# Side-chain changes in a minibinder against 3-hydroxyacyl-CoA dehydrogenase

The target was 3-hydroxyacyl-CoA dehydrogenase from Actinomycetota.

Target sequence: MSSAALARAHTPVPAPVPAAQKPRVLPAPASPYSRKRRTLGDPTPLACTVAKTALEVVLGGAGVETLTRWVAPELRESLAFQHSLARRAGVRAEPSVRIARVRVFRVSATAAEVSVVAQQGEHARAIAMRLEDVAGRWLTTVLEVG

Starting binder sequence: EIHLFTLKRDGITVFVMAIIREDKKRKRYNGIIHVVDEGGHSRIVRFETDKPMTEEELKEFVKEILDQ

Folding the sequences together gives this model.
Amino acid sequence: MSSAALARAHTPVPAPVPAAQKPRVLPAPASPYSRKRRTLGDPTPLACTVAKTALEVVLGGAGVETLTRWVAPELRESLAFQHSLARRAGVRAEPSVRIARVRVFRVSATAAEVSVVAQQGEHARAIAMRLEDVAGRWLTTVLEVG
Amino acid sequence: EIHLFTLKRDGITVFVMAIIREDKKRKRYNGIIHVVDEGGHSRIVRFETDKPMTEEELKEFVKEILDQ
């Protein structure tokens, strides 16, 4: 009985596909108790995107249009003014800004304060923000670039 | 390493922050996907992978997570 010869008939096809590795989701440590919660969730991704974009605006790169819904009107006007000044001075931010560090302090169910360190080429810039729950959405009400 | 991008899902803007770190001892990458949509719903998803991910790959991964 040479069943061993049949076992050698396995197809030695090389695996030509390099591992196109799919990320593996790990068990979540904690999740919200209910989908019916009235309080807004953690604003960190929104805050970081606003901080990055705001710095790009101040440097004369991106316009303020993408921020319109996420910053208070006074801030939007201030950023638009700073953008126009940078553009008139001939400043153009070629390298994109990246976020190096973020710290969020949720001061209440309706307010968060955020510190961001952004890298602008070789320089680090500090950005301080406050976000508040306005009509069921996070809105940036304070934004200061250091 | 922090990656920031936005996605649109059923007309709703979703803000994404992906934080990825290399575990050189295990030759793996560990990451966190942090999401908040414009309605204030947020999630944190942890993941790991054998290779670094580009921003484009992260976008596709997040889309899969959000689509169920």

All structures and binding effects described here were computed, not measured.

## Design 1: p.Asp50His

Histidine replaced binder Asp50, a loop residue that rested against target Gln21. The predicted effect was neutral, and the starting design remained the current lead. His50 only grazed target Ala20, which suggested that neither the aspartate's charge nor its contact with the glutamine contributed much.

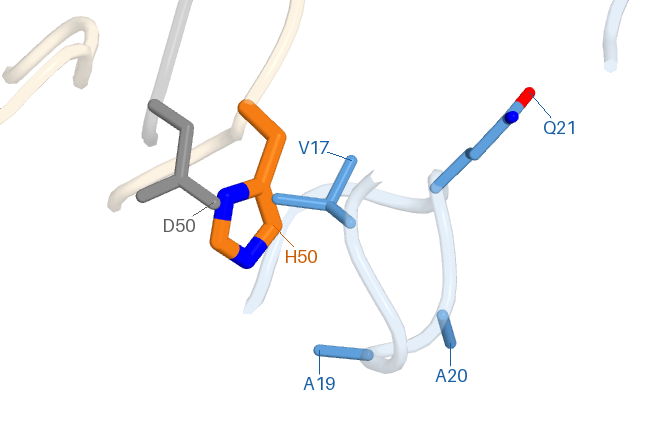
The p.Asp50His site, with the old side chain in gray, the new one in orange, and target Val17, Ala19, Ala20 and Gln21 in blue. These views use one predicted model apiece and draw its polar contacts as dashes; the text follows the consensus of the predictions, so the two can differ.

## Design 2: p.Met17Leu

Met17, on the binder's second strand, lay against Thr44 and Pro45 of a target helix and was changed to leucine. The change was computed to be favorable, and this design became the current lead. Leu17 kept those contacts and added target Cys48, although binder Leu4 lost touch with target Ile99. Leucine is branched and less flexible than methionine, so it probably fitted the helix surface at a smaller cost in conformational freedom.

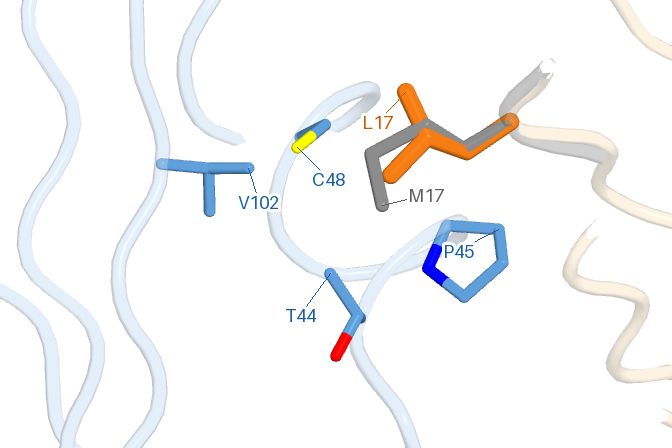
The p.Met17Leu change beside target Thr44, Pro45, Cys48 and Val102.

## Design 3: p.His41Arg

On the binder's fourth strand, His41 made only glancing contact with target Arg35. With arginine in its place, the binder was far less likely to bind, by the model, and the change was dropped. The complex could not be placed reliably, leaving no new contacts to inspect. One plausible cause was repulsion between the added positive charge and an arginine-rich target surface.

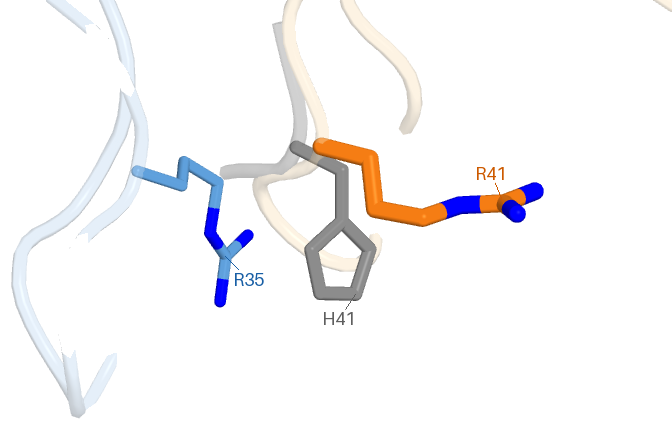
The p.His41Arg variant laid onto the earlier design's pose, with target Arg35.

## Design 4: p.His41Tyr and p.Met53Trp

Tyrosine replaced binder His41, at the fringe of target Arg35, while tryptophan replaced binder Met53, a loop residue touching target Pro23. The pair was markedly inferior by the score and was not kept. Tyr41 found no stable partner, Trp53 still met target Pro23, and binder Val45 lost its contact with target Val25. Added bulk may have disturbed the seating of the fourth strand, but the two effects could not be separated.

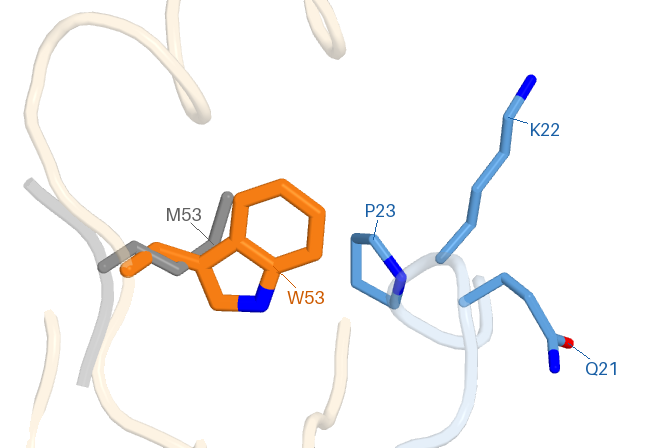
The p.Met53Trp change with target Gln21, Lys22 and Pro23.

## Design 5: p.Leu17Phe and p.Glu48Met

Binder Leu17, nestled against target Thr44, Pro45 and Cys48, became phenylalanine. Methionine replaced fourth-strand Glu48, which touched target Leu26 and was hydrogen-bonded, backbone to backbone, to target Arg24. Together the changes were expected to hurt badly, so the current lead stood. No trustworthy binding geometry emerged. The ring may have been too large for the space beside the helix, and removing a negative charge near target Arg24 could also have mattered.

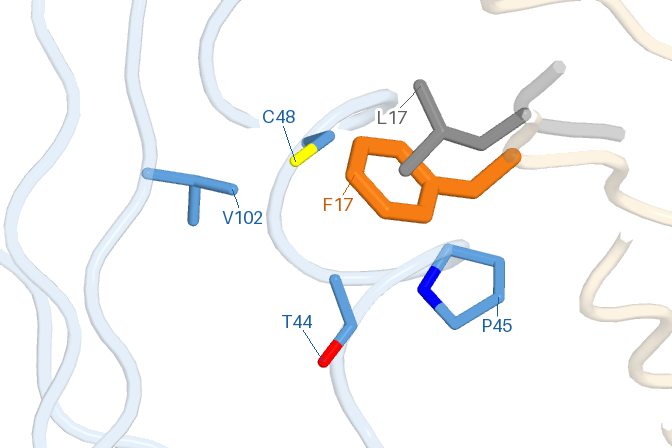
The p.Leu17Phe change among target Thr44, Pro45, Cys48 and Val102.

## Design 6: p.Gly39Asp and p.Arg43Met

Gly39, in a binder loop that skimmed target Leu40 and Gly136, became aspartate. Binder Arg43, on the fourth strand and without a consistent target contact, became methionine. The predicted effect was positive, and both changes joined Leu17 in the current lead.

Asp39 formed a salt bridge with target Arg137, whereas Met43 remained unengaged. Elsewhere, binder Ile2 gained contact with target Ala100, and binder Glu48 with target Arg24. Both changes made the binder less positive, which probably suited this basic surface, so the gain could not be assigned to the salt bridge alone.

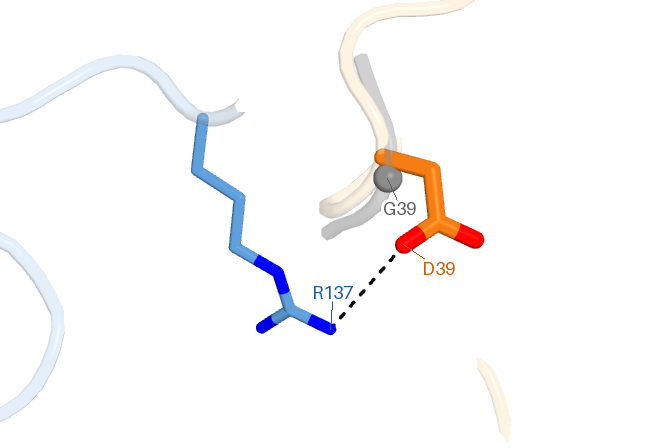
The p.Gly39Asp change and target Arg137.

## Design 7: p.Val36Ala

Val36, on the binder's third strand, covered target Pro45 and Leu46 and was shortened to alanine. This was computed to be unfavorable, and valine stayed. Ala36 still touched the proline but no longer reached the leucine. Binder Ser42 gained packing with target Asp42, while binder Glu48 lost its packing with target Arg24. The likeliest cost was the loss of valine's methyl groups from a hydrophobic patch.

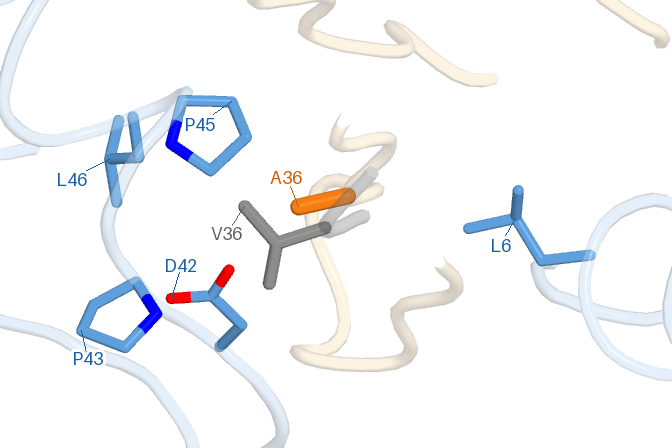
The p.Val36Ala change with target Leu6, Asp42, Pro43, Pro45 and Leu46.

## Design 8: p.Leu17Phe and p.Phe47Tyr

Phenylalanine replaced binder Leu17 next to target Thr44, Pro45 and Cys48, and tyrosine replaced fourth-strand Phe47, which leaned on target Pro23. By the model, this design was much less likely to bind, and it was discarded. Its position on the target was too uncertain to interpret. Both designs containing Phe17 had now fared poorly, pointing to crowding at the helix, although neither tested that change alone.

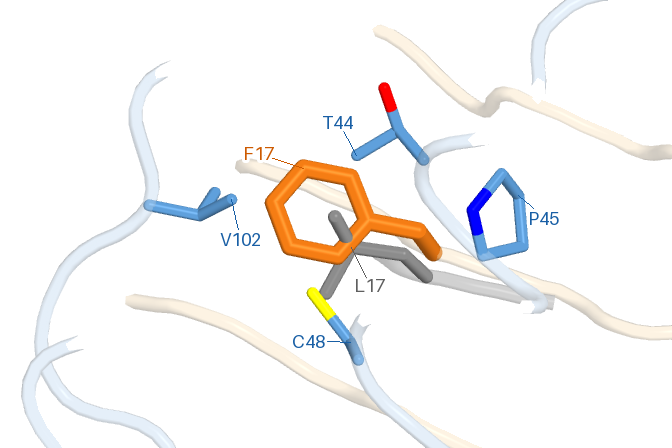
The p.Leu17Phe site, showing target Thr44, Pro45, Cys48 and Val102.

## Design 9: p.His41Ala

In the current lead, binder His41 lay against target Arg35. Trimming it to alanine left the predicted binding about the same, and histidine was retained. Ala41 touched target Tyr33 and Arg35, binder Asp37 and Asp39 formed salt bridges with that arginine, and binder Leu66 reached the tyrosine. Binder Glu48 lost its packing with target Arg24. The histidine ring appeared dispensable, but the contacts did not explain why the new pairings brought no gain.

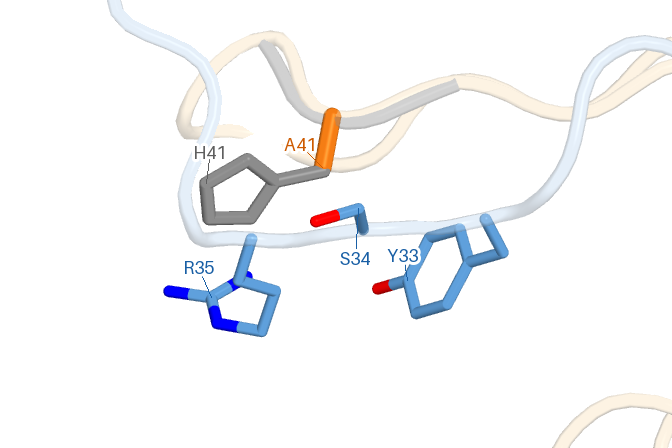
The p.His41Ala change beside target Tyr33, Ser34 and Arg35.

## Design 10: p.Arg28Val and p.His41Arg

Valine replaced Arg28 on the binder's third strand, where it sat near the like charge of target Arg24. Binder His41, touching target Arg35, became arginine. The design was level with the current lead by the score, and neither change was adopted.

Val28 scarcely reached target Arg24, and Arg41 had no lasting contact. Target Arg24 gained a salt bridge with binder Asp50 but lost packing with binder Glu48. Arg41 had been very costly in design 3, so its effect depended on context. Perhaps a binder that had shed Arg28 and Arg43 and acquired Asp39 could absorb the extra positive charge.

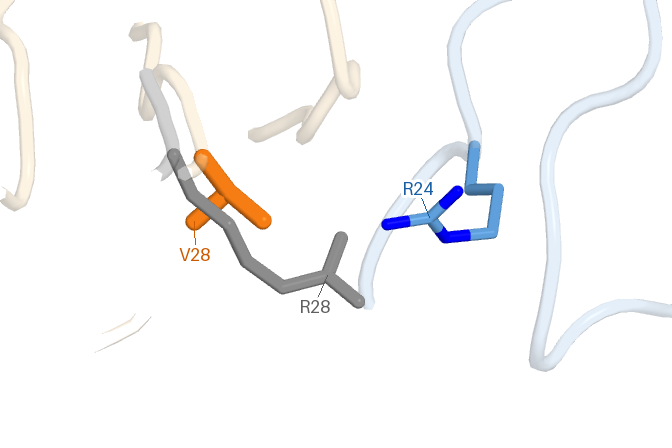
The p.Arg28Val change and target Arg24.

## Design 11: p.Lys51Gln

Lys51, a binder loop residue just within reach of target Gln21, became glutamine. The change was expected neither to help nor to hurt and was left behind. Gln51 made the same faint contact, and binder Glu48 lost its packing with target Arg24. The position was probably too peripheral for removal of its charge to matter.

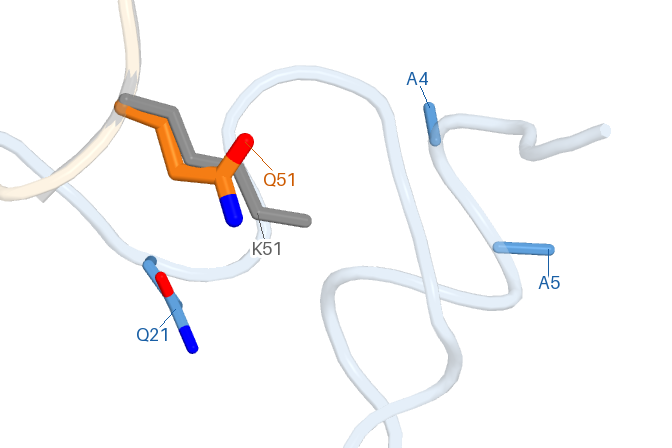
The p.Lys51Gln change with target Ala4, Ala5 and Gln21.

## Design 12: p.Phe47Tyr and p.Lys51Arg

Binder Phe47, against target Pro23, became tyrosine, and binder Lys51, brushing target Gln21, became arginine. The computed effect was negligible, leaving the current lead in place.

Tyr47 kept the proline contact. Arg51 hydrogen-bonded to the backbone of target Ala19 and engaged target Gln21 through packing and a backbone hydrogen bond. Binder Thr49 and Asp50 also picked up that glutamine, while binder Val45 lost target Val25. Polar contacts on an exposed loop may have gained little in competition with water. The tolerance of Tyr47 also strengthened the suspicion against Phe17 in design 8.

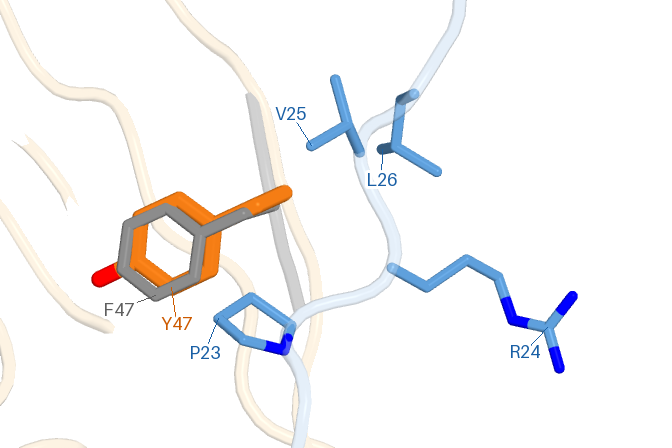
The p.Phe47Tyr change alongside target Pro23, Arg24, Val25 and Leu26.

## Design 13: p.His41Tyr

Binder His41, in contact with target Arg35, was changed to tyrosine on its own. The predicted effect was negative, and the change was rejected. Tyr41 spread across target Tyr33, Ser34 and Arg35, so the contacts offered no clear explanation. With alanine tolerated here, a larger footprint at this position seemed to have little value.

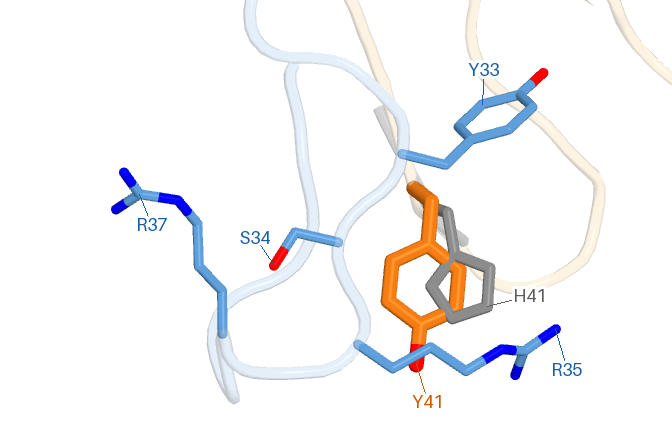
The p.His41Tyr change with target Tyr33, Ser34, Arg35 and Arg37.

## Design 14: p.Val35Ile and p.Phe47Tyr

Isoleucine replaced Val35, which lightly touched target Pro45 from the binder's third strand, and tyrosine replaced binder Phe47 against target Pro23. By the model, the design was about as likely to bind as the current lead, which was kept.

Both new side chains made the contacts of their predecessors. The backbones of binder Glu38 and Asp50 gained hydrogen bonds to target Arg137 and Gln21, respectively. As in design 12, binder Thr49 met target Gln21 and binder Val45 lost target Val25. These small gains and losses may have cancelled.

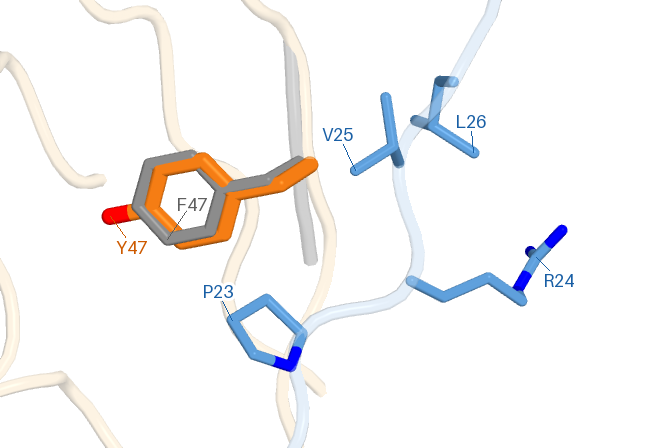
The p.Phe47Tyr site, showing target Pro23, Arg24, Val25 and Leu26.

## Design 15: p.Phe15Met and p.Glu38Met

Phe15, on the binder's second strand, lay across target Pro45, Leu46, Thr49 and Trp70. Glu38, in a binder loop, touched the same tryptophan and formed a salt bridge with target Arg69. Changing both to methionine was computed to be strongly unfavorable, and neither change survived. The model gave no dependable arrangement of the complex. Losing a broad aromatic surface and a neighboring charge pair probably undermined this patch, though the share of each was unknown.

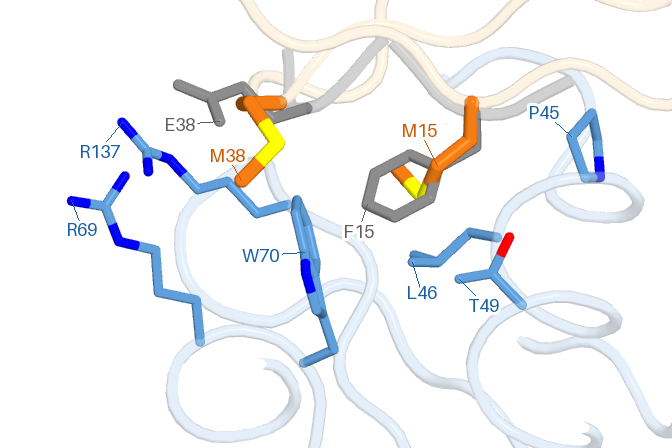
The p.Phe15Met and p.Glu38Met changes with target Pro45, Leu46, Thr49, Arg69, Trp70 and Arg137.

## Design 16: p.His34Lys and p.Ile44Thr

His34, resting on target Pro45 from the binder's third strand, became lysine. Binder Ile44, on the fourth strand with no persistent target contact, became threonine. This design was superior by the score and became the current lead. Lys34 preserved the proline contact and added a salt bridge with target Asp42, while Thr44 stayed unengaged. Lysine's aliphatic stem and charged tip plausibly suited a proline beside an acid, although a contribution from Thr44 could not be excluded.

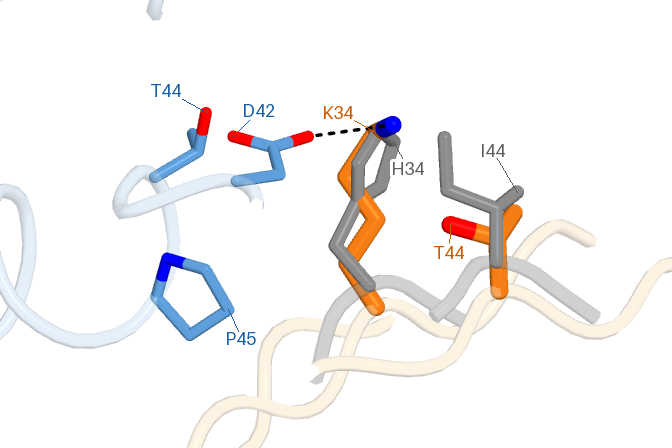
The p.His34Lys and p.Ile44Thr changes with target Asp42, Thr44 and Pro45.

## Combined changes: p.Met17Leu, p.His34Lys, p.Gly39Asp, p.Arg43Met and p.Ile44Thr

Design 16 was the best overall. By the model it was far more likely to bind than the starting design, and its interface was predicted with confidence.

Final binder sequence: EIHLFTLKRDGITVFVLAIIREDKKRKRYNGIIKVVDEDGHSMTVRFETDKPMTEEELKEFVKEILDQ

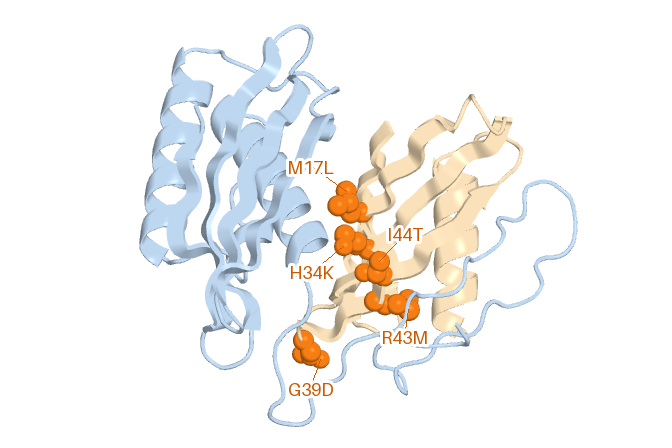
The whole final complex, with the target in pale blue, the binder in pale orange, and side chains that differ from the start as orange spheres.

## What the predictions favored

The predictions favored a closely fitted hydrophobic face around target Pro45. On the binder, this meant an aromatic ring at position 15, leucine at 17 and valine at 36, with Ile2 and Leu4 extending the surface. Complementary charges flanked it: binder Lys34 paired with target Asp42, and binder Glu38 with target Arg69. Binder Asp39 and Met43 were favorable together, although the salt bridge to target Arg137 did not persist in the final model.

The binder's fourth strand carried much of the remaining interface, with Gly40, Arg46 and Glu48 pairing through their backbones with target Gly41, Leu26 and Arg24, respectively. Hydrophobic binder residues Val45, Phe47, Met53 and Phe61 covered the patch formed by target Pro23 and Val25, and tyrosine was tolerated at position 47. Nearby, binder Glu48 and Glu64 formed salt bridges with target Arg24 and Lys22, respectively.

The predictions argued against shrinking binder Val36, against tyrosine at position 41, and against arginine there in the more positive background. Paired changes also cautioned against phenylalanine at 17 and against giving up Phe15 and Glu38 together. Extra contacts at the edges, around target Gln21 and Arg35, did not in themselves improve predicted binding.